The target is a bacterial DinB-like domain-containing protein.

Target sequence: MSDIALFRVLLLHIGAIRQTVSRFSCYFGEMEPWLSGTLTGVHPVPRAVLHCFEQARADLDSWTAGLTPEQLWARPLGLGPAGFHIRHAARSIDRLFTYVQGGLLDEAQMHLLGTEMEAGASREELLDEFGRVTGRVSEQLRALDPAKLEEARGVGRKQLPSTVAGLLIHIAEHTQRHVGEAIVTVRVLKAL

Starting nanobody, numbered sequentially along the chain: EVQLQESGGGLVQAGGSLRLSCAASGSTSDILMMGWYRQAPGKQREVVAVIFESGSTKYVDSVKGRFTISRDNAKNTVYLQMNSLKPEDTAVYYCNVIVDDPLPYQEWGKGTLVTVSS

The two are predicted to dock like this:
């Protein structure tokens, strides 16, 4: 075997290994933004949320690439559609951030909640909505006064007790939960 | 928990009228919004009309001027008055509410069939 042929075989094997590791790293978050050394001027709590949004977007970009609206709104094995989880994550960030700000939901937010299961939106439409919501909330998080993090917040009409920091952590938790459900649904869909 | 019971569906000639009703029972003090959705055969479920606690309403464009949503606050009942019905209004109509407990979520009725014959 010539040195050129051996070199080409090694490059193909290295390329395949990188692709496999990259998929597992993205799936399990091993190449996560929280290790990037960025946003050091932001308090650690809102910083973690900002890094969560970066990871969420990267994972959605990767795992939804090339999916049609039909695929995004399919219910493989009876699972909720990947498109629903992406939309629900975006709209939940908006609603939860209203509680961070000490507000209650408005009529537009209630209408958007009521339409979360309406199928047919494209990958581009879903990711654009996710990006607009996370972008707007990210601007607010970068400007957040750290002294507010311990302030009490009432959640919903019942005003269940929480804090600004508690709500921020829940935004990150909830976002990653639904991003994970979207990814699993896509993987199930592709395996069928 | 909130339970929803729809009624008032049926067969009607084009140009005719129907009134749908949906009674909510259970934890009804937590209802933020009530509404009607519809699903035509082979199509996706779509919003028709919603009414908020404030009394504000929203309609899909295709029904504006023909359909009127209203509510009876004392009975937690939402109505959809459907006038000038067209064959394209044929669908299963679903009652929907947004419930705040402790975070907002949706509850759905079982649906009532409306058939508009030409």
């Amino acid at each position: 075997m010539s040195d050129i042929a051996l070199f080409r075989v090694l490059l193909l094997h290295i390329g395949a290994i990188r692709q496999t590791v990259s998929r597992f790293s993205c799936y399990f978050g091993e190449m996560e933004p929280w290790l990037s050394g960025t946003l050091t001027g932001v308090h650690p709590v809102p910083r973690a949320v900002l890094h969560c949004f970066e990871q969420a977007r990267a994972d959605l970009d990767s795992w939804t690439a090339g999916l049609t609206p039909e695929q995004l709104w399919a219910r493989p094995l009876g699972l909720g559609p990947a498109g629903f989880h992406i939309r629900h994550a975006a709209r939940s960030i908006d609603r939860l951030f209203t509680y961070v700000q000490g507000g209650l939901l408005d009529e537009a937010q209630m209408h958007l909640l009521g339409t979360e299961m309406e199928a047919g939106a494209s990958r581009e439409e879903l990711l654009d909505e996710f990006g607009r919501v996370t972008g707007r909330v990210s601007e607010q998080l970068r400007a957040l006064d750290p002294a507010k993090l311990e302030e009490a917040r009432g959640v919903g009409r019942k005003q269940l007790p929480s804090t600004v920091a508690g709500l921020l952590i829940h935004i990150a938790e909830h976002t990653q939960r639904h991003v994970g459900e979207a990814i699993v649904t896509v993987r199930v869909l592709k395996a069928l | 928990e909130v339970q929803l019971q729809e009624s008032g569906g049926g067969l009607v000639q084009a140009g005719g009228s129907l009134r749908l009703s949906c009674a909510a029972s259970g934890s009804t003090s937590d209802i933020l919004m009530m509404g009607w959705y519809r699903q035509a055969p082979g199509k996706q479920r779509e919003v028709v009309a919603v009414i908020f606690e404030s009394g504000s309403t929203k309609y899909v464009d295709s029904v504006k001027g023909r359909f009127t949503i209203s509510r009876d606050n004392a009975k937690n009942t939402v109505y959809l008055q459907m006038n000038s019905l067209k064959p394209e209004d044929t669908a299963v109509y679903y009652c929907n509410v947004i419930v705040d407990d402790p975070l907002p979520y949706q509850e759905w009725g079982k649906g009532t069939l409306v058939t508009v014959s030409s």

All structures and outcomes described here are computed predictions of the binding interface, not measurements.

## Candidate 1

The first candidate combines D30S, K58Q and Q106A. Binder D30 (CDR1) forms a salt bridge with target K158, K58 (CDR2) grazes target H111, and Q106 (CDR3) lies against target L113 and G114, hydrogen bonding to the L113 backbone. In the prediction, the set seems to help binding, and it becomes the best design so far, on which the next candidate is built.

Q58 hydrogen bonds to target E107 and H111, while S30 and A106 make only light contact. The new bonds may outweigh those lost, but no replacement can be credited separately.

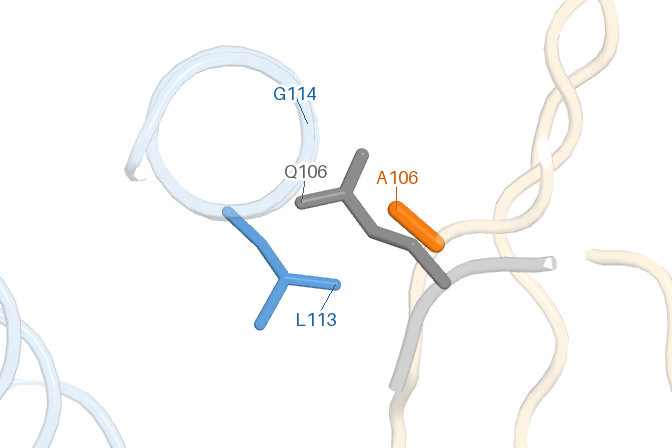
Q106A beside target L113 and G114, with the old side chain gray, the new one orange and target residues blue. These views use one predicted model apiece and draw its polar contacts as dashes; only those that persist from model to model count as bonds in the text.

## Candidate 2

D100W replaces a CDR3 aspartate that rests against target G156 and R157 and hydrogen bonds to the R157 backbone. Applied to this binder, it is predicted to be highly detrimental to binding and is not kept. No reliable pose emerges. Tryptophan may be too bulky to sit against this target loop.

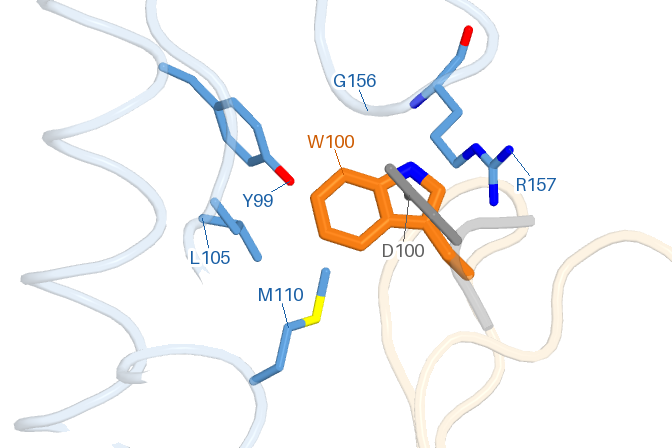
D100W with target Y99, G156 and R157.

## Candidate 3

L32T, D101G and Y105K are made together. Binder L32 (CDR1) contacts target M110 and R157. In CDR3, D101 forms a salt bridge with target K158 and Y105 brushes target L113. The modelled combination likely disfavors complex formation strongly and is dropped.

T32 and K105 keep their predecessors' contacts, but G101 cannot pair with K158. Losing that charge, or loosening the loop with glycine, may contribute.

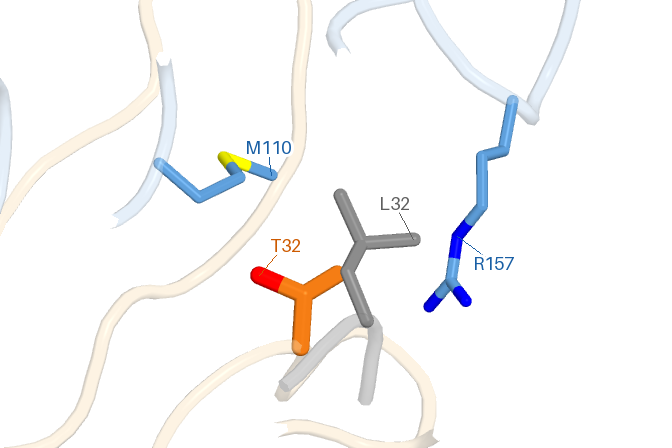
L32T with target M110 and R157.

## Candidate 4

This candidate combines E53N, D101G and Y105Q. Binder E53 (CDR2) and D101 form salt bridges with target R157 and K158, respectively, and Y105 grazes target L113. As modelled, the set seems to hurt binding and is discarded.

Both salt bridges disappear, while Q105 still skims L113. Removing acids that face a basic loop is a plausible cause, though the replacements are not separated.

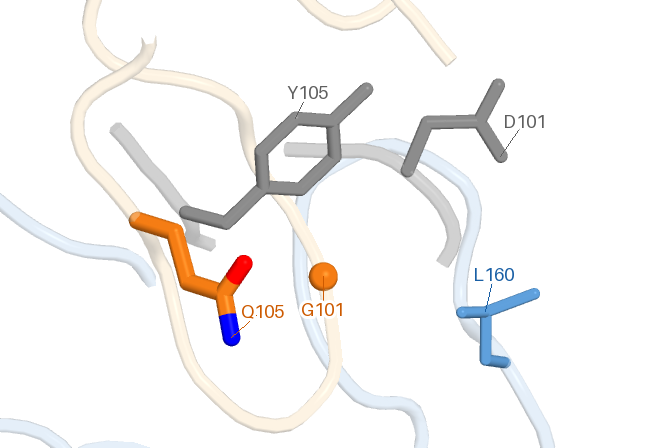
D101G and Y105Q near target L160, with the old binder overlaid on the new pose.

## Candidate 5

F52E replaces a CDR2 phenylalanine that lies against target E107 and M110. It is predicted to be severely detrimental to binding and is not kept. The complex cannot be modelled with confidence. Glutamate probably both removes nonpolar cover from M110 and repels the target's E107.

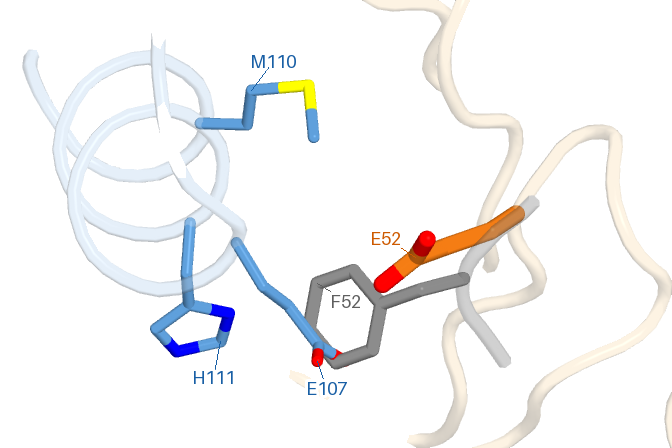
F52E with target E107, M110 and H111.

## Candidate 6

P104V changes a CDR3 proline in contact with target L105. By the prediction, it likely leaves complex formation unaffected, and the proline stays. V104 touches both L105 and L113 of the target, so a similarly compact nonpolar residue appears able to fill the space.

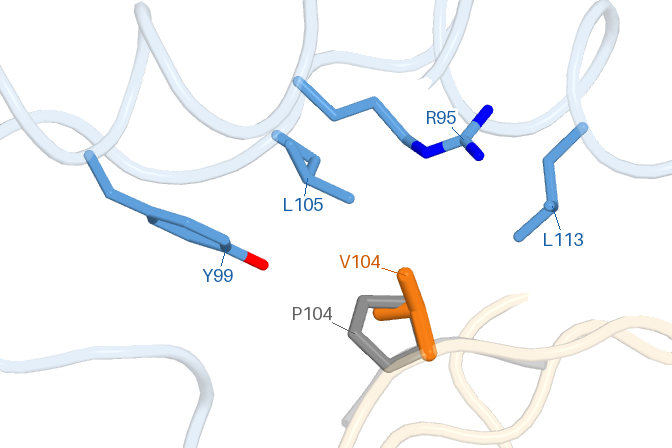
P104V with target Y99, L105 and L113.

## Candidate 7

T28I alters a CDR1 threonine with no consistent target contact. In the prediction it seems to help binding, and it joins the best design so far. I28 also stays clear of the target, so the contacts do not explain the gain.

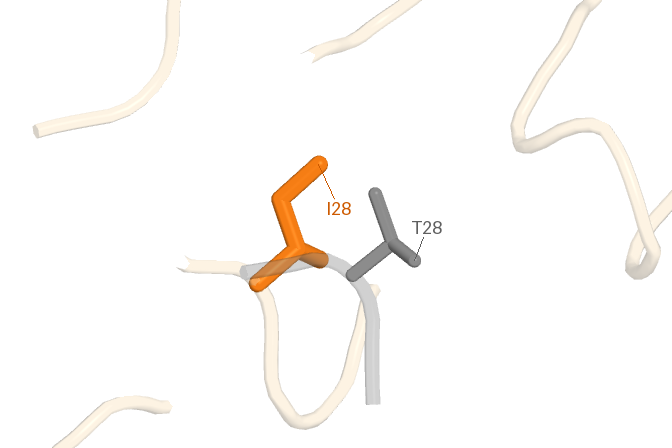
T28I, with no target residue close enough to be drawn.

## Candidate 8

Y105S shrinks the CDR3 tyrosine that brushes target L113. Applied to this binder, it is predicted to be detrimental to binding and is dropped.

S105 makes the same faint contact, and a hydrogen bond to target E107 shifts from binder Q58 to S54. These changes explain little. The tyrosine may instead support the shape of CDR3.

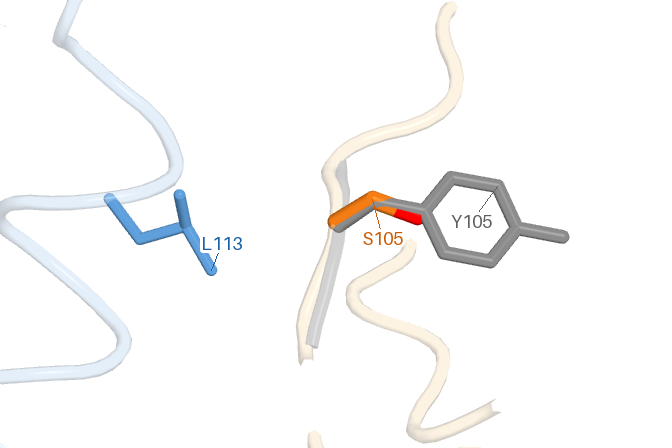
Y105S with target L113.

## Candidate 9

L32K, D100Q and Y105G are introduced together. Binder L32 contacts target M110 and R157, D100 hydrogen bonds to the target's R157 backbone, and Y105 grazes target L113. The modelled set likely disfavors complex formation strongly and is discarded.

No dependable pose is found. A lysine near R157, a lost aspartate and a more flexible CDR3 could each contribute.

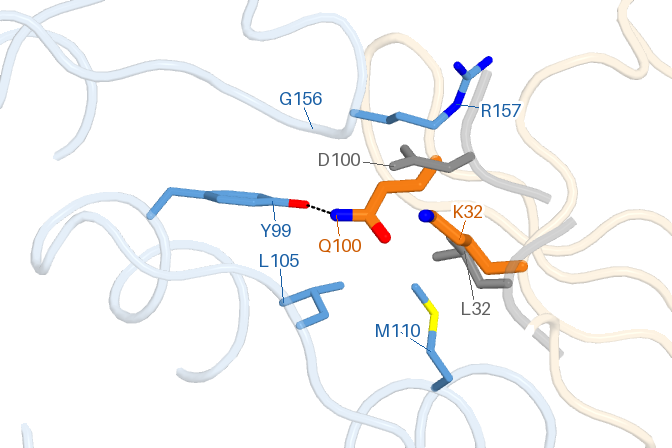
D100Q and L32K with target M110, G156 and R157.

## Candidate 10

I98V trims a CDR3 isoleucine that rests against target L113. In the prediction it seems to help binding, and it is carried into the best design so far.

V98 retains the L113 contact. Binder M33 now reaches target H111, N96 hydrogen bonds to the backbone of target G114, and A106 settles against G114, although binder S56 loses a hydrogen bond to target E107. The smaller side chain may let the binder sit closer to this helix.

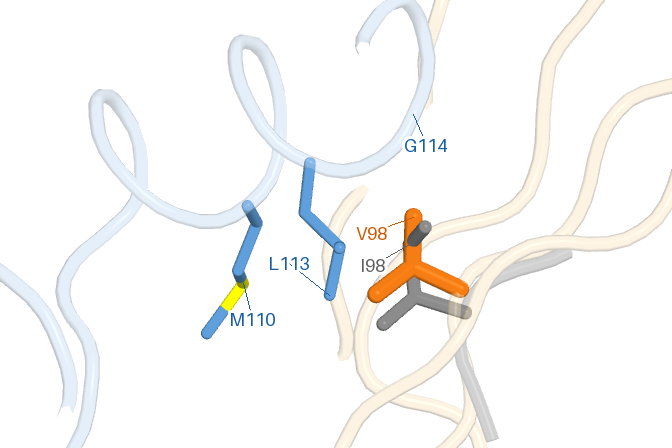
I98V with target M110, L113 and G114.

## Candidate 11

S30I replaces the CDR1 serine, which now lies against target R157. It is predicted to be neutral for binding, and the serine is retained. I30 makes the same contact, suggesting that extra nonpolar bulk adds little here.

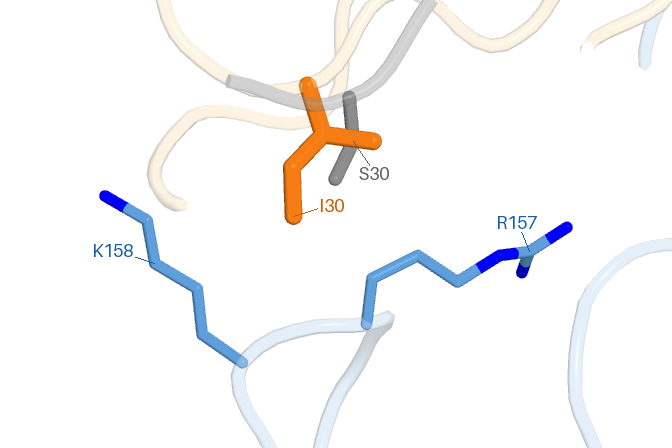
S30I with target R157 and K158.

## Candidate 12

D100S shortens and neutralizes the aspartate that contacts target G156 and R157. As computed, it likely disfavors complex formation and is not kept.

S100 has no persistent target contact, and the neighboring D101 loses its salt bridge with target K158. The aspartate thus appears to anchor this stretch of CDR3 to the basic loop.

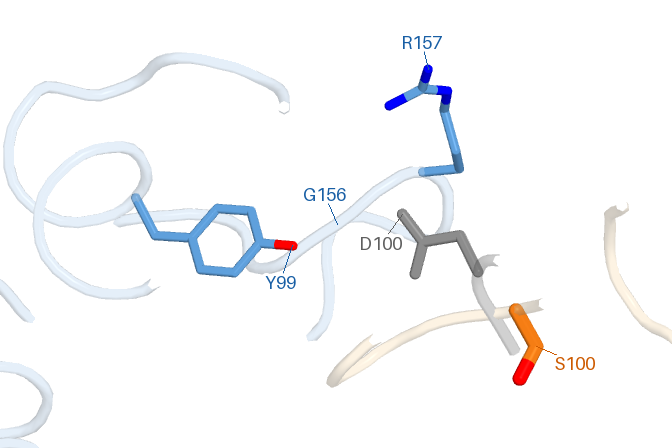
D100S with target Y99, G156 and R157.

## Candidate 13

P104I replaces the proline beside target L105. In the prediction it seems to hurt binding greatly, and it is dropped.

I104 touches target L105 and L113, as valine does, but binder S30 loses contact with target R157 and A106 with target G114. Since valine is tolerated, the extra carbon may overfill the site and displace the binder.

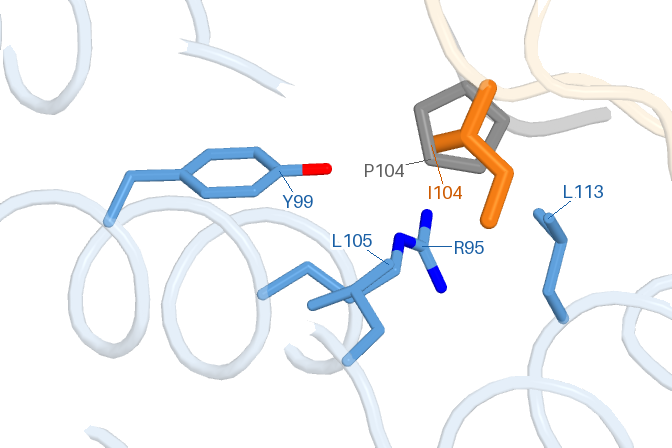
P104I with target Y99, L105 and L113.

## Candidate 14

This candidate combines S30E, L32Q and D100A. Binder S30, L32 and D100 all contact target R157, with L32 also reaching M110 and D100 reaching G156. Applied to this binder, the set is predicted to be detrimental to binding and is discarded.

All three positions lose R157, and Q32 keeps only M110. Binder D101 takes over the hydrogen bond to the R157 backbone but gives up target K158. The weakened hold on this loop fits the other D100 variants, though blame cannot be divided.

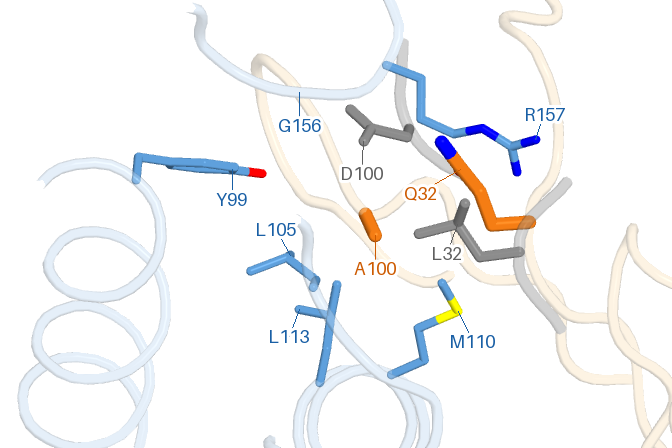
D100A and L32Q with target M110, G156 and R157.

## Candidate 15

M33N replaces a CDR1 methionine that lies against target M110 and H111. The modelled change likely disfavors complex formation strongly and is not kept.

N33 hydrogen bonds to the M110 backbone but loses the packing, and the salt bridge between binder R45 and target E118 also disappears. A short polar side chain probably cannot replace methionine's nonpolar surface.

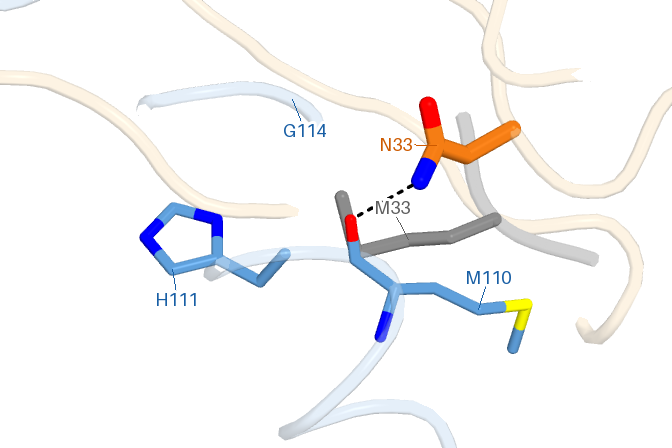
M33N with target M110, H111 and G114.

## Candidate 16

Y105L puts leucine in place of the tyrosine that skims target L113. In the prediction it seems to hurt binding, so the tyrosine stays.

L105 of the binder still brushes L113, but D101 loses its salt bridge with target K158. This again suggests an indirect role in loop shape, which hydrophobicity alone does not supply.

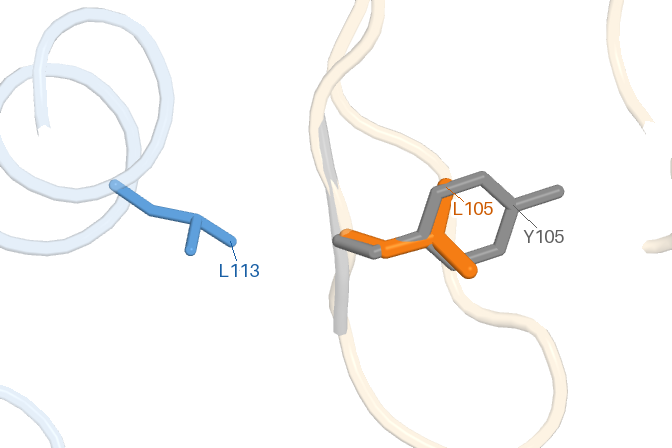
Y105L with target L113.

## Candidate 17

Y105P substitutes proline for the same tyrosine at the edge of target L113. It is predicted to be detrimental to binding and is dropped.

P105 meets target F84, L113, E116 and M117, and the binder's own E107 forms a salt bridge with target R75. However, binder P104 leaves target L105 and A106 leaves target G114. Proline appears to rearrange CDR3, and the new contacts do not compensate.

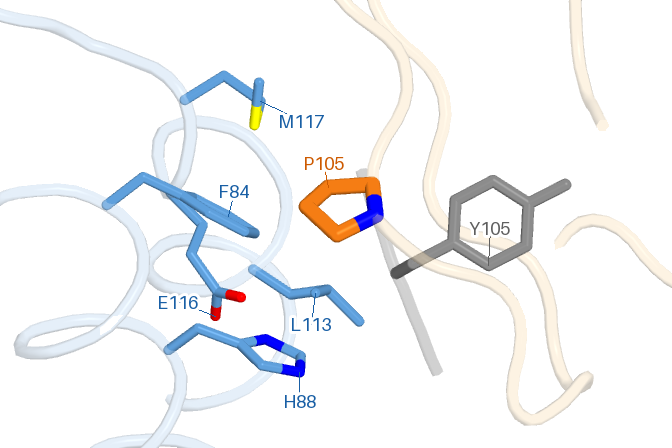
Y105P with target F84, L113, E116 and M117, with the old binder overlaid on the new pose.

## Candidate 18

S30Q lengthens the serine beside target R157. By the prediction, it likely leaves complex formation unaffected, and it is not adopted. Q30 preserves the R157 contact, as isoleucine does, suggesting that the position tolerates varied uncharged side chains.

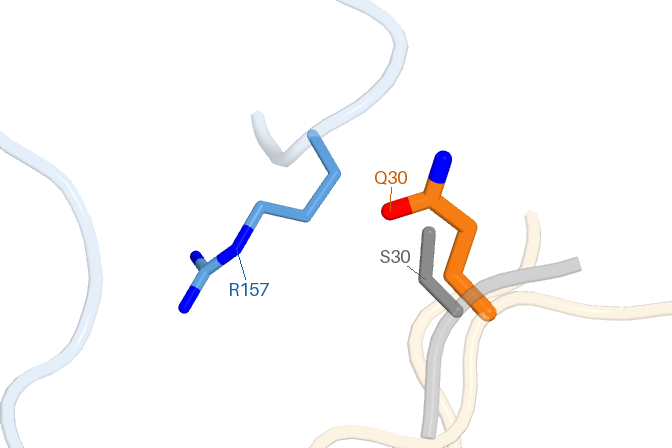
S30Q with target R157.

## Overall best design

The overall best is candidate 10, which carries T28I, D30S, K58Q, I98V and Q106A. Its interface is modelled with confidence, and it is predicted to bind far better than the starting nanobody.

Final sequence: EVQLQESGGGLVQAGGSLRLSCAASGSISSILMMGWYRQAPGKQREVVAVIFESGSTQYVDSVKGRFTISRDNAKNTVYLQMNSLKPEDTAVYYCNVVVDDPLPYAEWGKGTLVTVSS

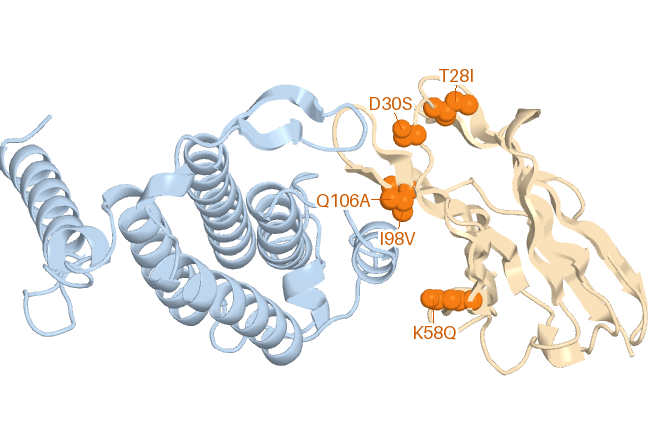
The final complex, with the target pale blue, the binder pale orange and side chains that differ from the start as orange spheres.

## What the predictions favor

Against the target helix spanning E107 to G114, the predictions favor nonpolar side chains of the right size. Binder F52 and M33 cover M110, supported by L32, which is changed only in combinations. Valine outperforms isoleucine at binder position 98, against target L113, while position 104 accepts proline or valine beside target L105.

At the target's G156–K158 loop, the predictions favor acidic partners. D100 has the clearest support. The salt bridges from E53 to R157 and from D101 to K158 also appear worth keeping, although neither is tested alone. Binder position 30 accepts serine, isoleucine or glutamine. I28 and Y105 are favored despite little or no direct contact.

The predictions argue against an acid at binder position 52, a short polar residue at 33, isoleucine at 104, and every replacement tried for D100 or Y105.